# Side-chain replacements in a minibinder against RelE

The target is the addiction module toxin RelE from Planococcaceae.

Target sequence: MEPLKDLFSNLEFYDEAVDEWQSLDGHQKKFVSKALEKIEALGNEIGEPLGNKRDVNLTGYRKVKLKQIGIRIVYRVVNEVIEITEIIAIGGRADEEVYQDAYDRIQKRITADTTNQ

Starting binder: QSNEEMIQFMLYRMYQLFKDDLGDFKPNGAPSPGGDDDDDYAAAGLSPAALAARRQYHLNLLEKKLKKMSPEQLREKYLRYKLLEIVIDSMQ

Backbone model:
């Protein structure tokens, strides 16, 4: 009863983000799920744009910060016409860890896509 | 059940989501200065009127999107909003 894709038809989750969501407790899942509903509905209109910090370049990506539970959601609206949004990372507020994780996941996917051409 | 009723349900659901403590979403268009690790302290400085205006802006955007949908797309979205309400609000 918890397939993330069945709940959020316009969100595409990185595998690592699914694992992160599954590891949340019920209180955290509730807060994160409410944020995901907002992101699915209004992705590019909400959240905070990310940028380039040293070697971690996330320009073009966005985050939502859930202050009450110390969690950030890193995402990107891939196509505004069909409204597909990628959920890349769901993580705690350790110093830049969630952003480094998101960056690493994005780079790995780029490498895989290039290899599979 | 009518298109208007379905739209009003979804707008009210979104209103509730923005009214919750998750209301520290920032307005679109303001990039973070200098760093990706900004804590969001802008919401702590917003007046009640500014928070309400931000919420209404997003509700207006959602309404515009919903009114552009075909009846079939709208019904599918409506059923998902009802499912999400049940599933999410029951989480403990």
């Amino acid at each position: 009863m918890e397939p993330l894709k069945d709940l959020f038809s316009n969100l595409e989750f990185y595998d690592e983000a699914v694992d992160e969501w599954q590891s949340l407790d019920g209180h955290q899942k509730k807060f994160v799920s409410k944020a995901l509903e907002k992101i699915e509905a209004l992705g590019n209109e909400i959240g905070e744009p990310l940028g380039n910090k040293r070697d971690v370049n996330l320009t073009g990506y966005r985050k939502v910060k859930l202050k009450q539970i110390g969690i950030r959601i890193v995402y990107r609206v891939v196509n505004e016409v069909i409204e597909i949004t990628e959920i890349i990372a769901i993580g705690g507020r350790a110093d830049e860890e969630v952003y480094q994780d998101a960056y690493d996941r994005i780079q790995k996917r780029i490498t895989a896509d290039t290899t599979n051409q | 059940q009518s298109n208007e009723e379905m739209i009003q349900f979804m707008l009210y659901r979104m209103y509730q989501l923005f009214k919750d403590d998750l209301g520290d979403f920032k307005p679109n268009g303001a990039p973070s200065p200098g760093g990706d690790d900004d804590d969001d302290y802008a919401a702590a400085g917003l007046s009640p009127a500014a928070l309400a205006a931000r919420r209404q802006y997003h509700l207006n955007l959602l309404e515009k999107k919903l009114k552009k949908m075909s009846p079939e797309q709208l019904r599918e979205k409506y059923l998902r909003y009802k499912l999400l309400e049940i599933v999410i609000d029951s989480m403990q």

Every structure and outcome here is a model's prediction, and none comes from an experiment.

## Ala30Leu, Asp38Glu, Lys77Glu and Met91Ala

Consider Ala30Leu, Asp38Glu, Lys77Glu and Met91Ala, which together greatly worsen predicted binding. The binder's Met91 rests against target Lys29, Lys30 and Ser33, and the short alanine gives up those contacts. Glu38 keeps a backbone hydrogen bond to target Lys65 but approaches the like charge of target Glu48. Either could contribute, and the starting design remains the current lead.

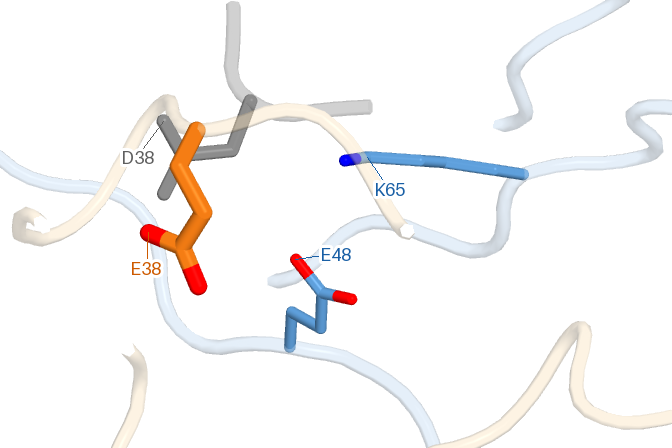
Asp38Glu near target Glu48 and Lys65, with the old side chain gray, the new one orange and target residues blue. In every panel, a dashed line is a polar contact in that particular model; the description keeps to bonds found in a majority of the models.

## Lys77Asp and Ile88Tyr

Swap in Lys77Asp and Ile88Tyr, and the binder is predicted to be much weaker. No reliable complex emerges. Ile88, on the binder's fourth helix, lies against target Ser33 and Lys34, where a tyrosine ring may be too bulky. Lys77 only grazes target Asn10.

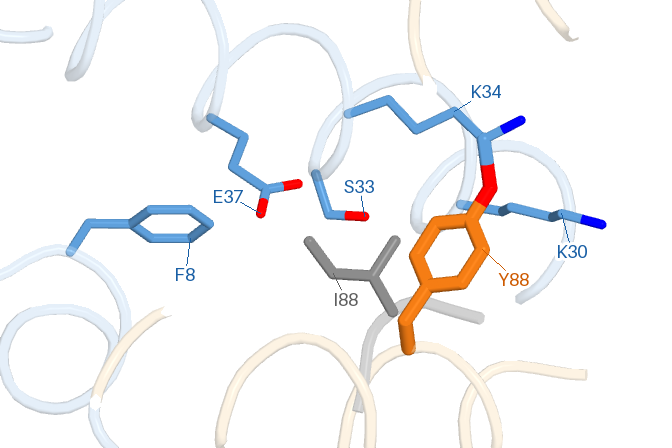
Ile88Tyr with target Phe8, Lys30, Ser33, Lys34 and Glu37.

## Pro27Gln and Leu84Ile

With Pro27Gln and Leu84Ile, the modelled complex forms less readily. Ile84 meets target Leu7, Phe8 and Glu37 just as leucine does. The binder loses a faint loop contact from Pro27 and a hydrogen bond from Asp89 to target Lys30, but the contacts offer no clear cause.

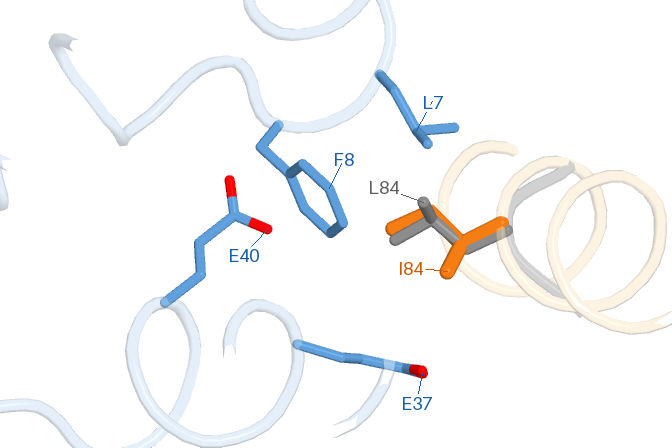
Leu84Ile with target Leu7, Phe8, Glu37 and Glu40.

## Leu17Tyr, Phe18Tyr, Asn28Glu and Arg80Leu

The prediction for Leu17Tyr, Phe18Tyr, Asn28Glu and Arg80Leu is strongly unfavorable. The variant's placement is uncertain. In the current lead, Leu17 and Phe18 of the first helix cover target Lys34, Glu37, Lys38, Leu42 and Ile46. Tyrosines may crowd this patch, while Leu80 cannot make arginine's hydrogen bonds to target Asp6 and Ser9.

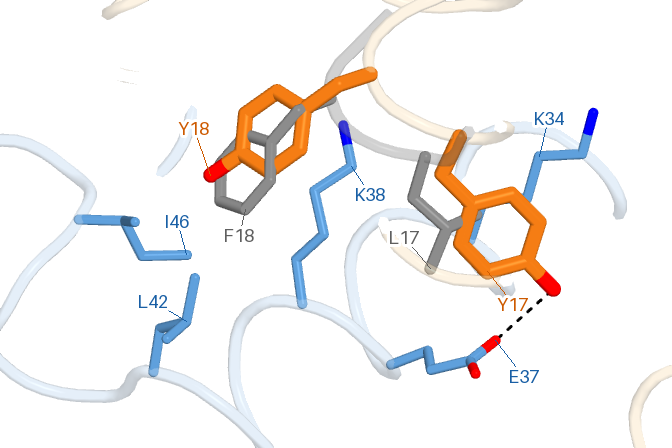
Leu17Tyr and Phe18Tyr with target Lys34, Glu37, Lys38, Leu42 and Ile46.

## Pro27Tyr and Tyr41Trp

Consider Pro27Tyr and Tyr41Trp, which sharply reduce predicted binding. Trp41, on the binder's second helix, reaches target Lys53 and Tyr99, where tyrosine has no lasting partner. However, the binder shifts and its Asp89 loses the hydrogen bond to target Lys30. Both unfavorable variants at position 27 remove proline, hinting that loop stiffness matters, though neither isolates it.

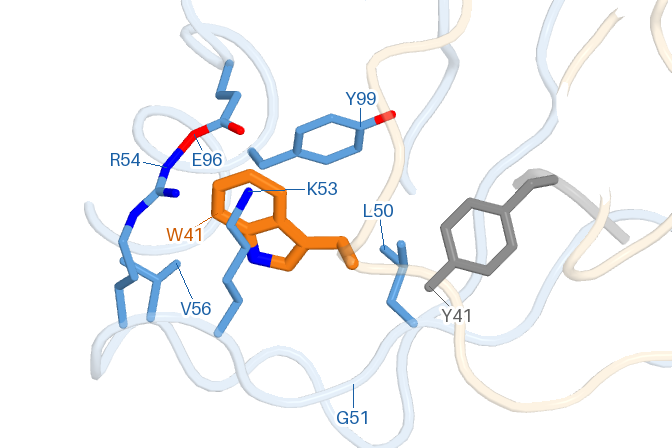
Tyr41Trp near target Lys53 and Tyr99, with the old binder laid onto the new pose.

## Leu83Lys and Leu84Gln

Swap in Leu83Lys and Leu84Gln, and the result is a stronger predicted binder. On the fourth helix, Lys83 trades contact with target Leu7 for a salt bridge to target Glu2. Gln84 keeps leucine's contacts with target Leu7, Phe8 and Glu37, and adds hydrogen bonds to that chain's Leu7 backbone and Glu40.

This partly polar surface appears to suit side chains with a carbon stem and a polar tip. The variant becomes the current lead, carrying both replacements forward.

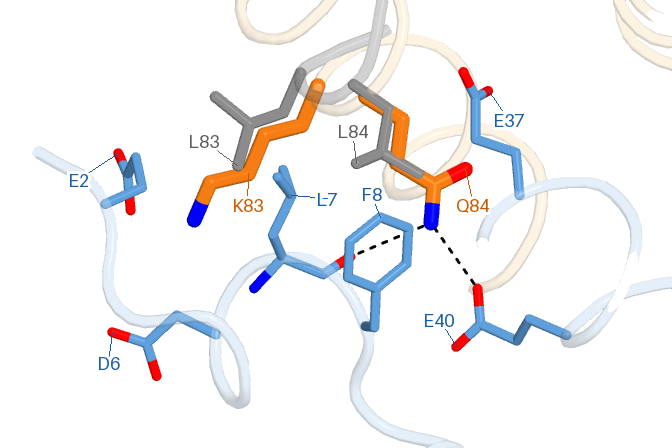
Leu84Gln and Leu83Lys with target Glu2, Asp6, Leu7, Phe8, Glu37 and Glu40.

## Met14Pro, Tyr57Leu, Lys65Phe and Lys83Glu

With Met14Pro, Tyr57Leu, Lys65Phe and Lys83Glu, the complex is expected to form far less readily. The model cannot place the binder dependably. Proline may break the first helix where Met14 meets target Lys38. Phe65 cannot reproduce lysine's bonds to the target's Ala41 backbone and Glu83, and the binder's new Glu83 could repel target Glu2.

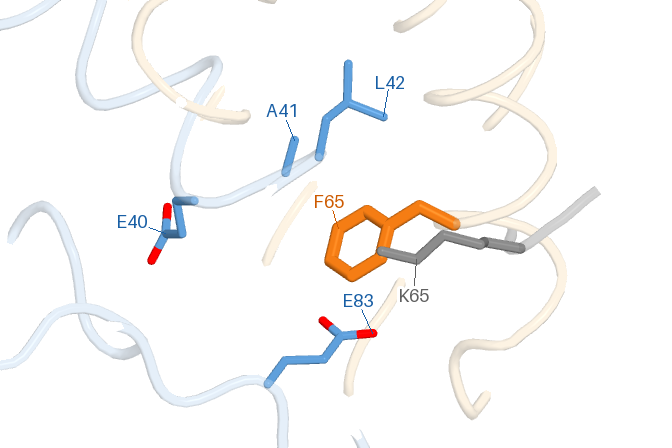
Lys65Phe with target Glu40, Ala41, Leu42 and Glu83, the variant laid onto the earlier pose.

## Leu17Lys, Arg54Ser, His58Val and Gln92Arg

Leu17Lys, Arg54Ser, His58Val and Gln92Arg are, by prediction, highly unfavorable. No trustworthy arrangement results. Lys17 would put positive charge beside target Lys34 and Lys38. On the third helix, valine cannot supply the hydrogen bond from His58 to the target's Glu45 backbone. Both are plausible costs.

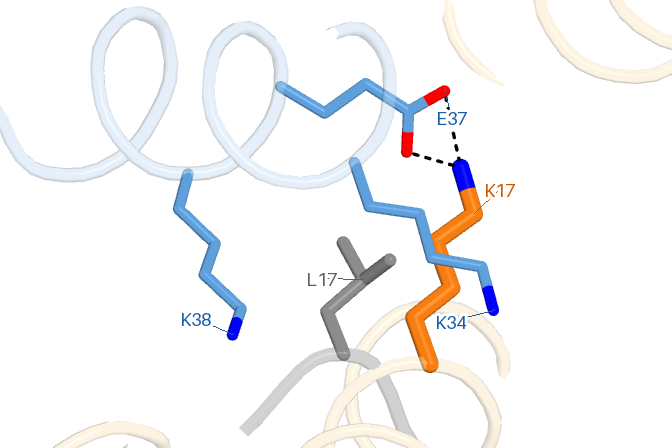
Leu17Lys with target Lys34, Glu37 and Lys38.

## Arg54Glu, Lys77Glu, Lys83Arg and Gln92Lys

Consider Arg54Glu, Lys77Glu, Lys83Arg and Gln92Lys, which leave predicted binding about the same. Glu77 forfeits a salt bridge to target Glu83, while Arg83 leaves target Glu2 and hydrogen-bonds to the target's Asp6 backbone. Binder positions 54 and 92 contribute little contact before or after. Losses and gains may offset, and the current lead stays.

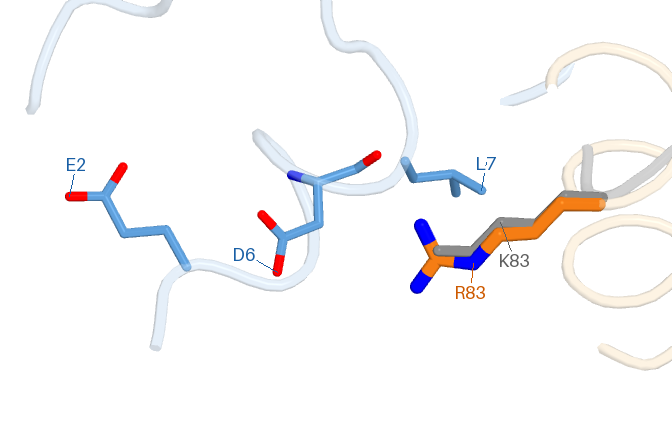
Lys83Arg with target Glu2, Asp6 and Leu7.

## Arg13Asn and Asp36Leu

Swap in Arg13Asn and Asp36Leu, and modelled binding is far weaker. The complex is too uncertain to read. In the current lead, Arg13 pairs with target Glu37 and Asp36 with target Arg72. Neutral side chains cannot form these salt bridges, which may explain the decline.

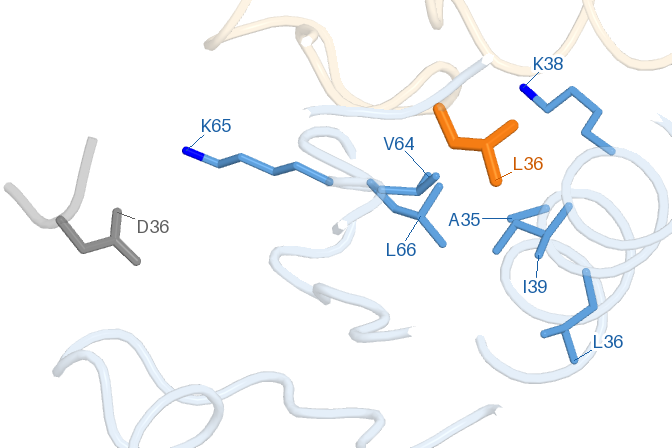
Asp36Leu near target Lys38, Val64, Lys65 and Leu66, the variant laid onto the earlier pose.

## Asp24Pro, Lys26Arg, Ala43Glu and Lys77Arg

With Asp24Pro, Lys26Arg, Ala43Glu and Lys77Arg, the predicted complex forms more readily. On the second helix, Glu43 makes a salt bridge to target Lys67, where alanine has no stable contact. Arg77 preserves the bridge to target Glu83. Pro24 and Arg26 only brush the target loop around Gly47 and Glu48, though proline may steady the binder's own loop.

The new charge pair is a plausible contributor, but it is not tested alone. All four replacements pass into the current lead.

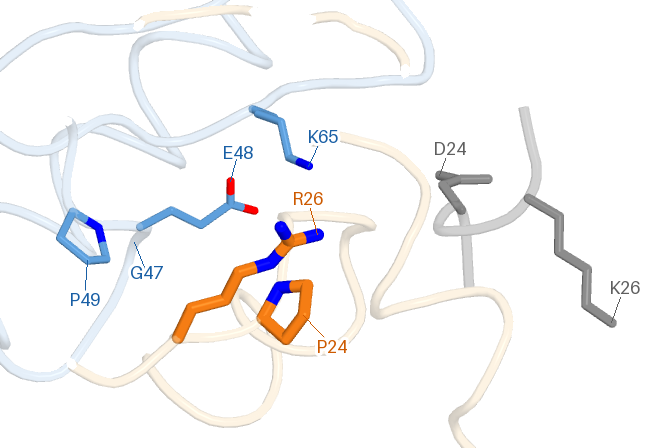
Asp24Pro and Lys26Arg with target Gly47, Glu48, Pro49 and Lys65, the old binder laid onto the new pose.

## Gln84His and Met91Leu

Gln84His and Met91Leu have little net predicted effect. The binder shifts, but His84 keeps the hydrogen bond to the target's Leu7 backbone and bonds to target Glu37 instead of Glu40. Leu91 still rests against target Lys29 and Lys30. Similar chemistry seems to suffice at both positions, and the current lead is unchanged.

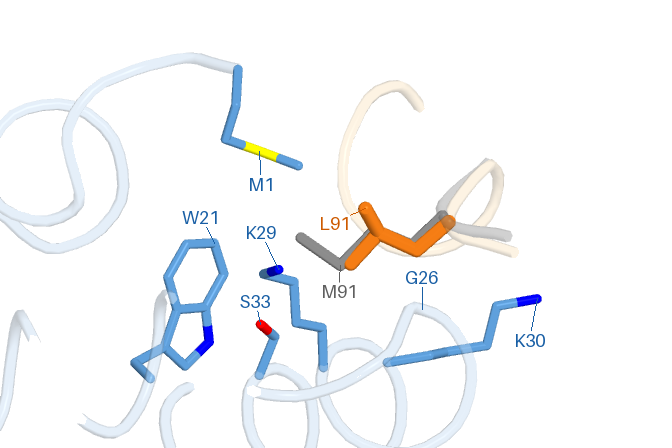
Met91Leu with target Met1, Trp21, Lys29, Lys30 and Ser33.

## Asp20Trp and Pro24Glu

Consider Asp20Trp and Pro24Glu, which leave computed binding roughly where it is. Trp20 settles against target Phe31 and Lys34, where aspartate makes little contact, and Glu24 finds no partner. As the binder shifts, its Phe18 leaves target Ile46, perhaps cancelling the gain. Neither replacement is kept.

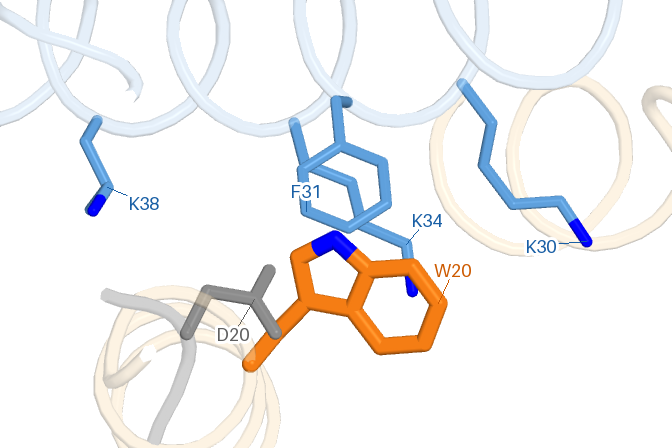
Asp20Trp with target Lys30, Phe31, Lys34 and Lys38.

## Leu17Phe, Gly35Tyr, His58Gln and Glu76Gln

Swap in Leu17Phe, Gly35Tyr, His58Gln and Glu76Gln, and the binder is expected to be much weaker. Phe17 loses leucine's packing against target Glu37 and Lys38, and Gln58 loses contact with target Leu42 and Glu45. Tyr35 newly reaches target Leu50, Lys53 and Tyr99, apparently without compensating. Every variant replacing Leu17 fares poorly, suggesting a close fit, although each carries other replacements.

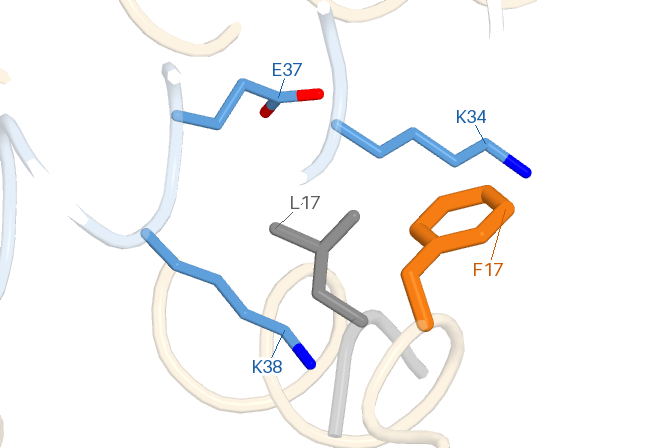
Leu17Phe with target Lys34, Glu37 and Lys38.

## Gly23Gln and Arg26Tyr

With Gly23Gln and Arg26Tyr, the modelled complex forms about as readily. Gln23 gains contact with target Val64 and a hydrogen bond to the target's Lys65 backbone. Tyr26 leans on target Glu48, while the binder's Leu22 leaves target Lys38. Extra loop contacts need not bring a net benefit, and the current lead stands.

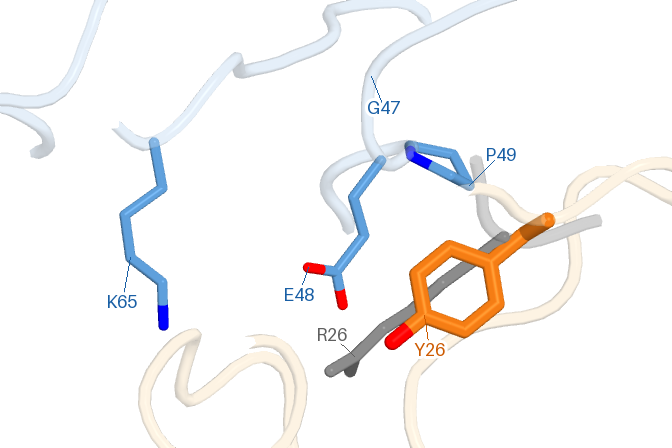
Arg26Tyr with target Gly47, Glu48, Pro49 and Lys65.

## Phe18Lys, Arg26Glu, Lys65Arg and Asp89Ser

For Phe18Lys, Arg26Glu, Lys65Arg and Asp89Ser, the prediction is strongly unfavorable. Lys18 abandons the hydrophobic target residues Leu42 and Ile46, Ser89 loses the salt bridge to target Lys34, and the binder shifts. Arg65 switches its bridge from target Glu83 to Glu45. Losing the aromatic packing is a likely cost, though it is not isolated.

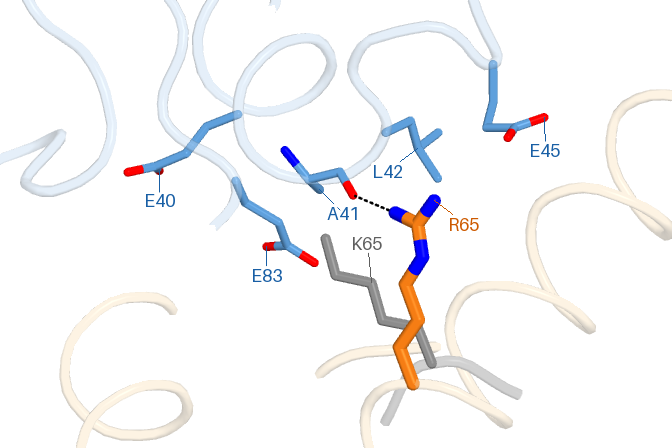
Lys65Arg with target Glu40, Ala41, Leu42, Glu45 and Glu83.

## The final design

The best design overall carries Asp24Pro, Lys26Arg, Ala43Glu, Lys77Arg, Leu83Lys and Leu84Gln. It is predicted to bind far better than the start, with a confidently modelled interface.

Final binder: QSNEEMIQFMLYRMYQLFKDDLGPFRPNGAPSPGGDDDDDYAEAGLSPAALAARRQYHLNLLEKKLKKMSPEQLRERYLRYKKQEIVIDSMQ

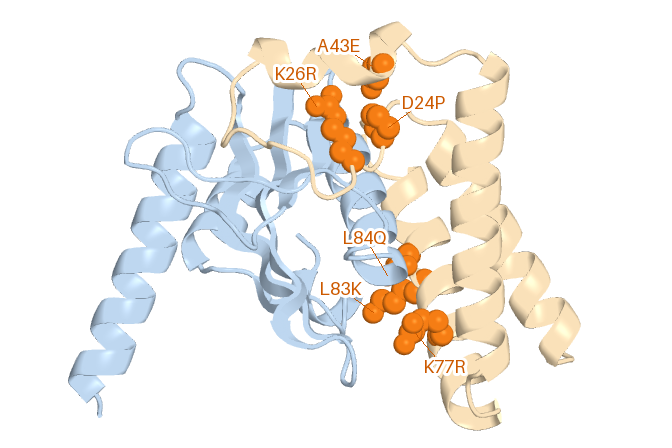
The whole final complex, with the target pale blue, the binder pale orange and side chains that differ from the start as orange spheres.

## What this target wants from a binder

The predictions favor hydrophobic cover for the target's helical face: binder Leu17 and Phe18 across Lys34, Lys38, Leu42 and Ile46, and binder Ile88 against Leu7, Ser33 and Lys34. Binder position 91 accepts methionine or leucine beside target Lys29 and Lys30. Position 84 suits glutamine or histidine, which can both pack and hydrogen-bond near target Leu7, and the binder's His58 does likewise near target Leu42 and Glu45.

Around this core, they favor complementary charges. Binder Arg13, Lys65, Arg77 and Arg80 face target glutamates, while binder Glu43 and Asp89 meet target Lys67 and Lys34.

Because replacements come in groups, the cautions are inferences. Avoid aromatic rings at binder positions 17 and 88, lysine at 17 or 18, alanine at 91 and proline within the first helix. Above all, the predictions argue against trading core contacts for new ones at the edge.